# Substitutions in an antibody Fv modelled against a DUF2218 domain-containing protein

Target, a DUF2218 domain-containing protein from Tardiphaga sp.: METPQAHTTRAVIKTAHGSRYLQQLCKHWSHKFETTFDLYEGRVILTIGDVNLSARPDHLVVQLNARTAQDLQTLREVLISHVDRFAFRETLLYDWDL

Starting Fv (heavy-chain residues prefixed H:, light-chain residues L:, each chain numbered sequentially): VH: EVQLVESGGGLIQPGGSLRLSCAASGLTVSNNLMSWVRQAPGKGLEWVSVIRVSGETEYADSVKGRFTISRDNSKNTLYLQMNSLRAEDTAVYYCARDLVDSSSWGQGTLVTVSS VL: DIQMTQSPSSLSASVGDRVTITCQASQDIYHHLNWYQQKPGKAPKLLIYDATSLATGVPSRFSGSGSGTDFTFTISSLQPEDIATYYCQQYYDPKLTFGQGTRLEIK

The two are predicted to dock like this:
Amino acid sequence: METPQAHTTRAVIKTAHGSRYLQQLCKHWSHKFETTFDLYEGRVILTIGDVNLSARPDHLVVQLNARTAQDLQTLREVLISHVDRFAFRETLLYDWDL
Amino acid sequence: EVQLVESGGGLIQPGGSLRLSCAASGLTVSNNLMSWVRQAPGKGLEWVSVIRVSGETEYADSVKGRFTISRDNSKNTLYLQMNSLRAEDTAVYYCARDLVDSSSWGQGTLVTVSS
Amino acid sequence: DIQMTQSPSSLSASVGDRVTITCQASQDIYHHLNWYQQKPGKAPKLLIYDATSLATGVPSRFSGSGSGTDFTFTISSLQPEDIATYYCQQYYDPKLTFGQGTRLEIK
Repeated sequence: METPQAHTTRAVIKTAHGSRYLQQLCKHWSHKFETTFDLYEGRVILTIGDVNLSARPDHLVVQLNARTAQDLQTLREVLISHVDRFAFRETLLYDWDL
Repeated sequence: EVQLVESGGGLIQPGGSLRLSCAASGLTVSNNLMSWVRQAPGKGLEWVSVIRVSGETEYADSVKGRFTISRDNSKNTLYLQMNSLRAEDTAVYYCARDLVDSSSWGQGTLVTVSS
Repeated sequence: DIQMTQSPSSLSASVGDRVTITCQASQDIYHHLNWYQQKPGKAPKLLIYDATSLATGVPSRFSGSGSGTDFTFTISSLQPEDIATYYCQQYYDPKLTFGQGTRLEIK
């Protein structure tokens, strides 16, 4: 089903551990949400929007899509809080384009 | 419990074709990174091909242009189409699913290319 | 393509010995390295992921270290059931290349 999601944002996060964080996040959400992932990419469909991740050797790319600006802001906060929890050995800088 | 079962191996003449199958249970093939890895008799493991969740594929140089990895979601099955087979393609072929912290493998199917 | 070079190609040791196997990548792969064990007639089994992390159910006598291009796999006290061939594999690049293997035997 194609959902019109007009509000998007993207971040590049410098880290050598992107694949680990991608997998940890996707495994965590797979209990409640439609989730697909492998070593290099993942997608999670939440009720407020969807999260797309791409792991490169030296960075993690995250793209968020939502129907409203409020949902996008909520999704961003939820993403950061979850990924930061997995990244307990480093401080991540989320370079959002919006 | 994840199980991967390979089939379709056998004896074939050089220049022939075979299609290997990997039937999966306990995982969805289209939601996972799936690979073919081969091992010639008495030799080491050689990665052959991968299909990513996105559907993007990669091949070892030794098989590129001759082998095609694919999947059928309705049958939850991974395939390896092998064309223009050569004696050096003789090996046990494994299918595998990789996560960061775990890996699942089948027991393999033997392909012998000999005249 | 990323070349993975293991050393030694074969090794013989006594029960209780410390065993060390090395793996060198042809380029920086950060920590994106797995170690596999393959016993005769069996499919490979993942022992170590992310260069240093033990897979579930793997005994603590197995360990991995290193990053970048130089990696080490260690068995702290060799057991009879550890007879196998050991492989490193990089996953930095989706062309998931393996080392050539190290055959381990018990004296």

All structures and effects on binding described here are computational predictions, not measurements.

1. The first candidate carries H:Ser54Asp, and its predicted binding is weaker than that of the starting design. In CDR-H2, H:Ser54 forms two hydrogen bonds with target Glu41, one involving backbone. The candidate cannot be placed reliably on the target, but a likely explanation is that aspartate replaces a hydrogen-bond donor with a negative charge beside another carboxylate. The starting design remains the current lead.

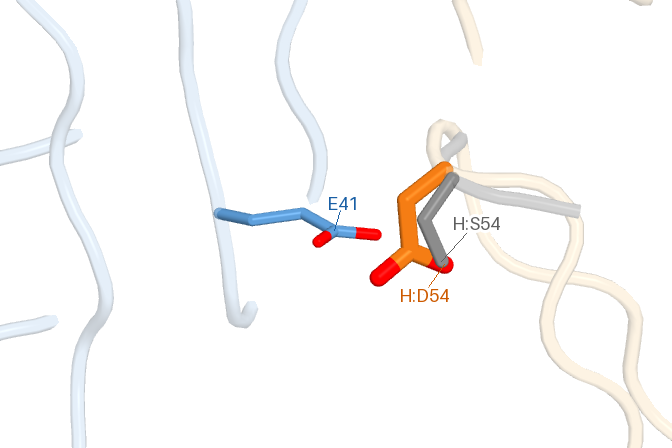
H:Ser54Asp beside target Glu41, with the candidate superimposed on the earlier design's pose; in all close-ups the old side chain is gray, the new one orange and target residues blue. Throughout, dashed lines are the polar contacts of just the one model drawn; the text follows the consensus of the predictions, so the two can differ.

2. With H:Asp98Leu installed, the Fv is predicted to be a far superior binder. This CDR-H3 position only grazes target Leu39, both before and after, so the contacts do not explain the gain. Leucine may spare the cost of shielding a charge from water near a hydrophobic residue, or it may favor a useful loop shape. The candidate becomes the current lead.

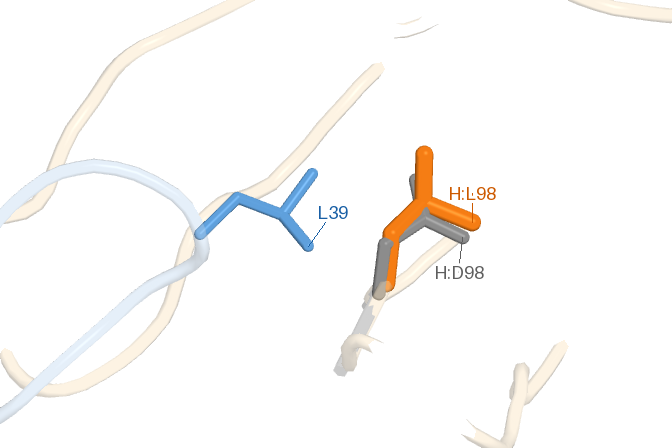
H:Asp98Leu and target Leu39.

3. With H:Val100Gly in place, the Fv is expected to bind much worse. In CDR-H3, H:Val100 lies against target Ser19, Gln23 and Leu39 and makes a backbone hydrogen bond to Gln23. No dependable binding geometry emerges for the candidate. In this arrangement of the interface, removing the valine side chain probably leaves a gap between the target's helix and its Leu39 loop. The substitution is not retained.

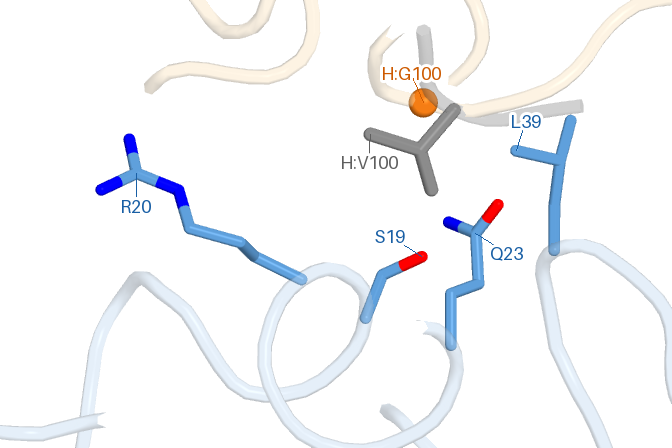
H:Val100Gly with target Ser19, Arg20, Gln23 and Leu39.

4. When H:Ser54Asp is introduced into the current lead, which now contains H:Leu98, predicted binding is weakened. The aspartate loses both hydrogen bonds to target Glu41 and finds no lasting partner. Nearby, H:Arg52 switches its salt bridge from target Glu41 to Asp38. In CDR-H3, H:Leu99 moves from target Phe37 to Gln23, and H:Asp101 loses its hydrogen bond to Gln23. As in candidate 1, repulsion from Glu41 is a reasonable inference, and here the disturbance appears to spread across the heavy chain's contacts. H:Ser54 stays.

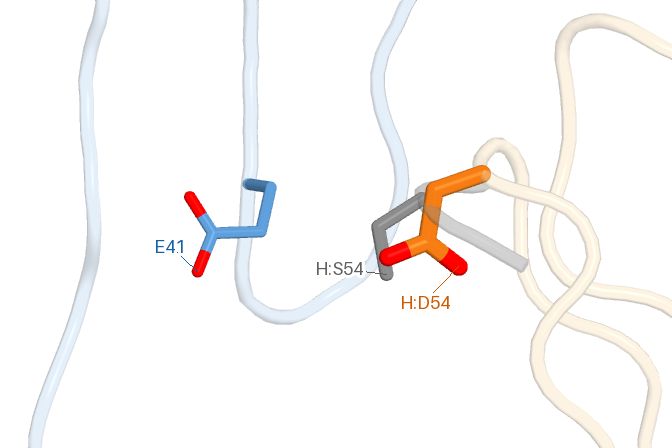
H:Ser54Asp and target Glu41.

5. The next candidate combines H:Leu99Gly + L:Asp50Glu + L:Tyr91Phe, and the computed consequence for complex formation is a large loss. In the current lead, H:Leu99 rests against target Phe37, and L:Asp50 in CDR-L2 forms a salt bridge with target Arg20. In CDR-L3, L:Tyr91 contacts target Leu39 and makes a backbone hydrogen bond to Tyr40. The substitutions respectively remove a hydrophobic side chain, lengthen an acidic one and delete a hydroxyl. The modelled complex is too uncertain to read, and the loss cannot be assigned to any one change. None is kept.

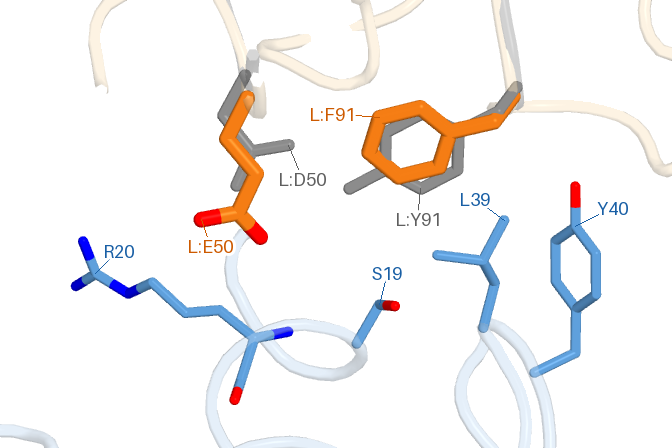
L:Tyr91Phe and L:Asp50Glu with target Ser19, Arg20, Leu39 and Tyr40.

6. For the H:Leu99Thr candidate, predicted binding is much weaker than that of the current lead. Threonine gives up leucine's contact with target Phe37 and only brushes Gln23 and Leu39. H:Val53 gains a contact with target Thr36 and H:Leu98 with Leu39, but H:Val100 comes away from Ser19 and Leu39, and H:Asp101 loses its hydrogen bond to Gln23. While position 99 supplies the contact with Phe37, a long hydrophobic side chain there seems to hold the rest of CDR-H3 in place. The current lead is unchanged.

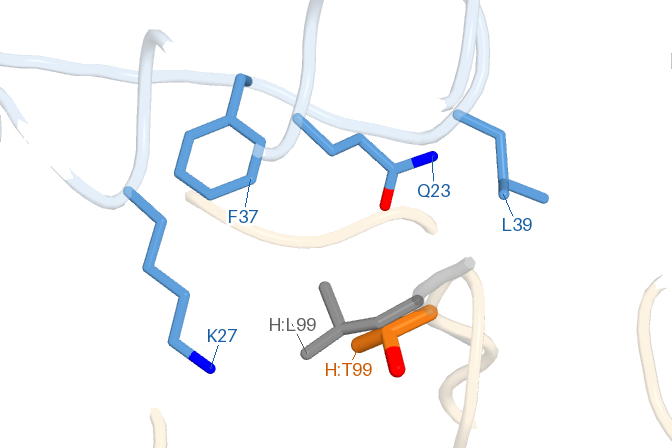
H:Leu99Thr with target Gln23, Lys27, Phe37 and Leu39.

7. With L:Asp50Ser installed, the Fv is modelled as a far inferior binder. The salt bridge to target Arg20 disappears, and serine makes no persistent contact in its place. The neighboring L:Ser53 also loses its hydrogen bond to Arg20. The aspartate probably holds this helical arginine where both residues can reach it, and a short neutral side chain offers neither charge pairing nor much surface in return. The candidate is set aside.

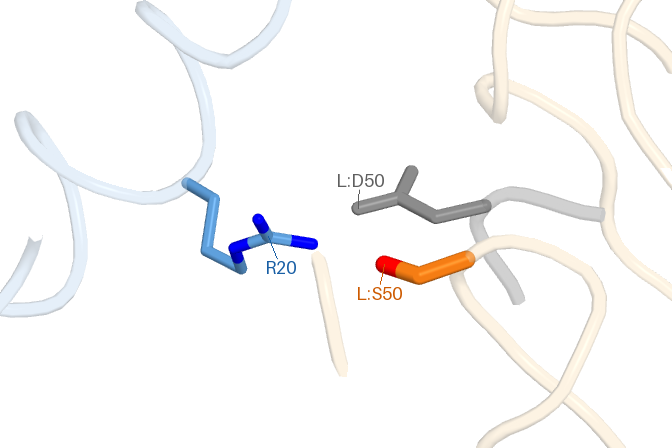
L:Asp50Ser and target Arg20.

8. With L:Asp50Ile in place, the Fv is expected to bind much worse. Isoleucine cannot form the salt bridge with target Arg20, and the prediction does not settle on a trustworthy complex. Together with candidate 7, this suggests that the current lead's way of binding depends on that charge pair, and that hydrophobic bulk here does not by itself replace it. The substitution is not carried forward.

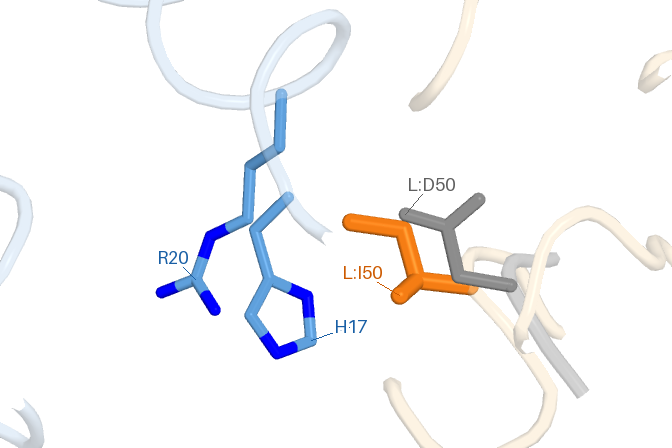
L:Asp50Ile with target His17 and Arg20.

9. When H:Val100Gly + L:Asp50Ile + L:Pro94Phe are introduced together, predicted binding is greatly improved, and the Fv settles into a different pose. H:Gly100 exchanges valine's contacts for a backbone-to-backbone hydrogen bond with the target strand residue Phe37. L:Ile50 lies along the target helix against Arg20, Gln23 and Gln24, whose side chains offer nonpolar carbon beneath their polar tips. In CDR-L3, L:Phe94 keeps proline's contact with target Tyr40 and also reaches Arg56 and Pro57, both good partners for an aromatic ring.

Elsewhere, H:Glu56 gains a salt bridge with target Arg56, H:Asp101 a contact with Phe37, and L:Tyr30 a contact with His17. The losses are the contact of H:Asn31 with target Thr36, the salt bridge of H:Arg52 with Glu41, and the backbone hydrogen bond of H:Val53 to Asp38. Two of these substitutions are strongly unfavorable alone (candidates 3 and 8), so their value evidently depends on context, probably on the new pose. L:Pro94Phe is not tested alone and cannot be given sole credit. All three pass into the current lead.

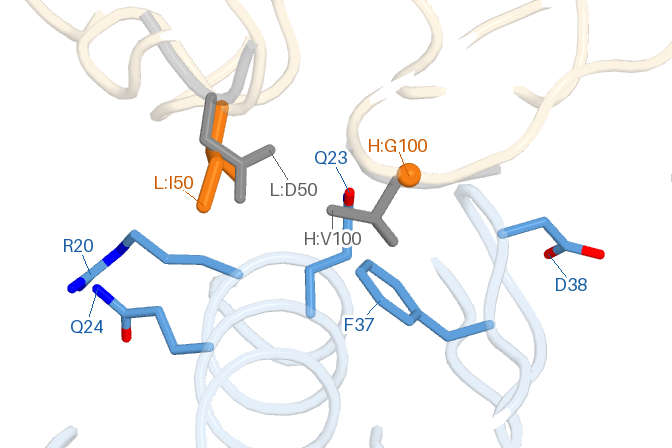
H:Val100Gly and L:Asp50Ile with target Arg20, Gln23, Gln24, Phe37 and Asp38, the old binder being superimposed on the new pose.

10. For H:Leu98Thr + L:His31Arg + L:Tyr91Arg, the computed effect on binding is a large loss. In the current lead, H:Leu98 only skims target Asp38, while L:His31 in CDR-L1 lies against target Arg20 and hydrogen-bonds to it. L:Tyr91 contacts target Leu39 and Tyr40, with a hydrogen bond to Gln23 and a backbone one to Tyr40. The candidate yields no reliable pose. A positive charge beside Arg20 and the loss of a well-connected aromatic ring are both plausible causes, but the three substitutions cannot be separated. None is retained.

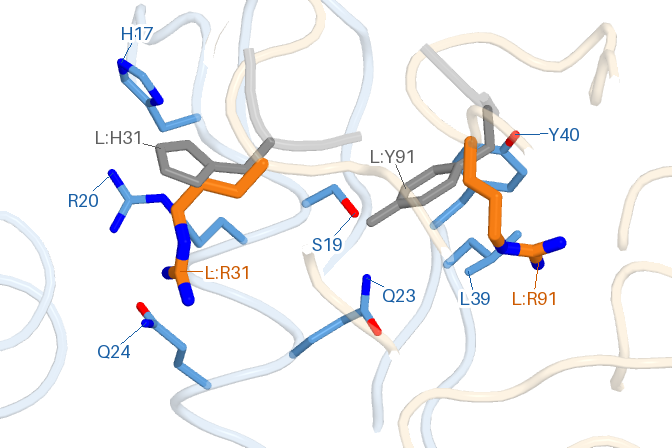
L:Tyr91Arg and L:His31Arg with target His17, Ser19, Arg20, Gln23, Gln24, Leu39 and Tyr40, the candidate being superimposed on the earlier design's pose.

11. The L:Tyr92Phe candidate has much weaker predicted binding than the current lead. Either ring at this CDR-L3 position sits against target Pro57, so the local contact does not explain why the hydroxyl matters. The Fv nevertheless moves on the target: H:Leu33 loses contact with Leu39, H:Arg52 loses contact with Tyr40, and the backbone hydrogen bond between H:Gly100 and Phe37 breaks. The pose appears sensitive even to a conservative change. L:Tyr92 stays.

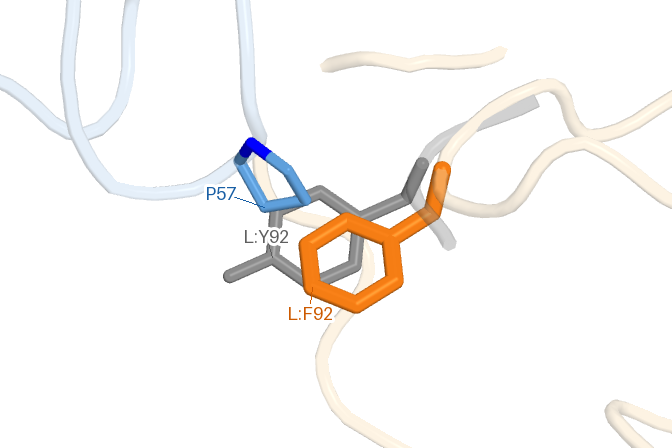
L:Tyr92Phe and target Pro57.

12. With L:Phe94Arg installed, the Fv is predicted to be a far inferior binder. Phenylalanine spans target Tyr40, Arg56 and Pro57, whereas arginine keeps only the contact with Arg56 and brings a like charge close to it. Lost packing and electrostatic repulsion probably both contribute. The current lead keeps L:Phe94.

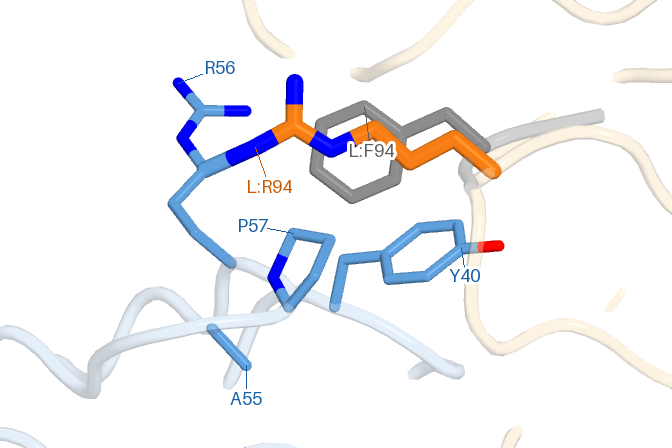
L:Phe94Arg with target Tyr40, Ala55, Arg56 and Pro57.

13. With H:Arg52Lys + L:Phe94Glu + L:Leu96Asn in place, the Fv is expected to bind much worse. H:Lys52 loses arginine's contact with target Tyr40 but remains a positive charge near target Arg56. L:Glu94 touches only Tyr40 and forms no salt bridge with Arg56. In CDR-L3, L:Asn96 replaces slight contacts with target Leu39 and Tyr40 by a hydrogen bond to Tyr40. The binder reorients, both H:Gly100 and H:Asp101 lose their hold on target Phe37, and L:Tyr91 no longer lies against Tyr40. No single substitution can be blamed, although the result agrees with candidate 12 in suggesting that position 94 is better served by a ring than by a charge. The candidate is dropped.

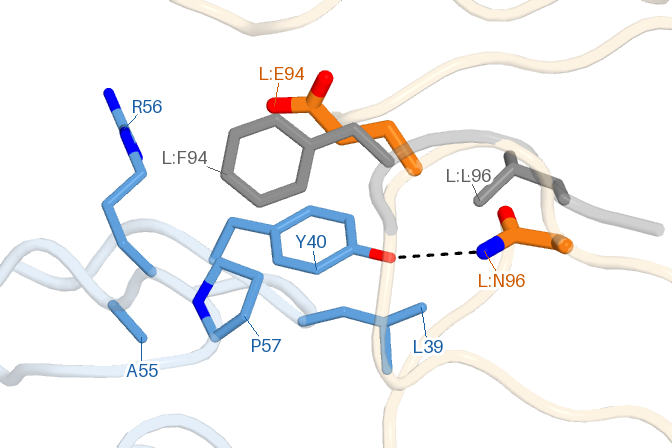
L:Phe94Glu and L:Leu96Asn with target Leu39, Tyr40, Ala55, Arg56 and Pro57.

14. When H:Leu99Thr is introduced into the current lead, predicted binding is improved. Leucine and threonine alike make only glancing contact with target Phe37, Asp38 and Leu39, so the contacts do not account for the gain. The contrast with candidate 6 probably reflects the pose. There, leucine supplies the contact with Phe37; here, H:Gly100 and H:Asp101 do so, and position 99 may be free to take a smaller, more polar residue. The candidate becomes the current lead.

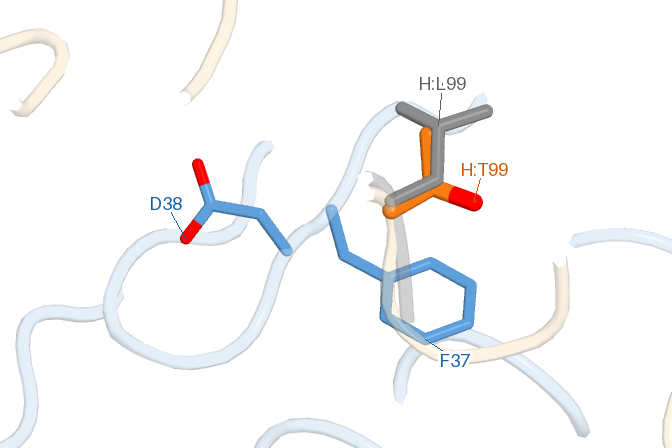
H:Leu99Thr with target Phe37 and Asp38.

15. For H:Gly100Phe, the computed outcome is a large loss of binding. Glycine makes the backbone-to-backbone hydrogen bond with target Phe37, and with phenylalanine no well-defined complex is obtained. In this pose, the close approach of the two backbones probably leaves no room for a bulky ring, or requires a loop conformation that glycine adopts more easily. H:Gly100 is retained.

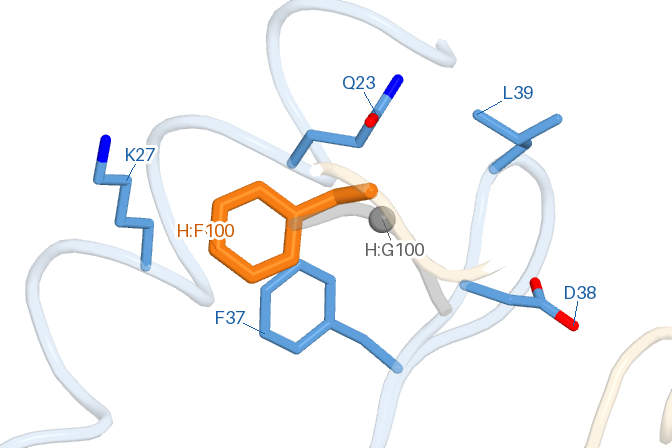
H:Gly100Phe with target Gln23, Lys27, Phe37, Asp38 and Leu39.

The best design overall is candidate 14, which differs from the start by H:Asp98Leu + H:Leu99Thr + H:Val100Gly + L:Asp50Ile + L:Pro94Phe. Its interface is modelled with confidence, and its predicted binding is far stronger than that of the starting Fv.

Final sequence: VH: EVQLVESGGGLIQPGGSLRLSCAASGLTVSNNLMSWVRQAPGKGLEWVSVIRVSGETEYADSVKGRFTISRDNSKNTLYLQMNSLRAEDTAVYYCARLTGDSSSWGQGTLVTVSS VL: DIQMTQSPSSLSASVGDRVTITCQASQDIYHHLNWYQQKPGKAPKLLIYIATSLATGVPSRFSGSGSGTDFTFTISSLQPEDIATYYCQQYYDFKLTFGQGTRLEIK

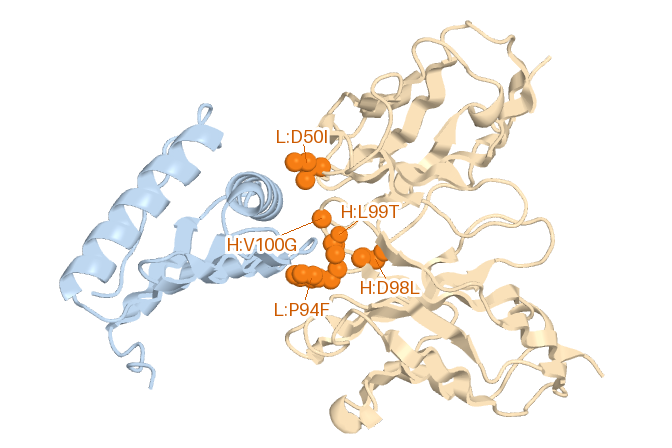
The whole final complex, with the target in pale blue, the binder in pale orange and side chains that differ from the start as orange spheres.

Against this target, the predictions favor a binder that covers the Phe37–Tyr40 stretch and extends to the surfaces on either side. Glycine at H:100 allows backbone pairing with target Phe37, while hydrophobic H:Leu33 and aromatic L:Tyr91 cover Leu39 and Tyr40. Behind these contacts, leucine is preferred to aspartate at H:98 and, in the final pose, threonine to leucine at H:99, for reasons the contacts leave open.

On the target helix, the favored partners are nonpolar L:Ile50 along Arg20, Gln23 and Gln24, hydrogen-bonding L:His31 at Arg20 and L:Tyr91 at Gln23, and acidic H:Asp101 and polar L:Thr56 at Lys27. Aromatic L:Tyr30 covers target Ala16 and His17. Around target Arg56 and Pro57, the models favor phenylalanine at L:94, tyrosine with its hydroxyl at L:92, and an acidic residue at H:56.

The predictions disfavor charged residues at L:94, a bulky ring at H:100 and, in the starting pose, an aspartate facing target Glu41. They also argue against transferring preferences between poses: the starting pose favors H:Leu99, H:Val100 and L:Asp50, and their replacements are predicted to help only in the rearranged interface that also contains L:Phe94.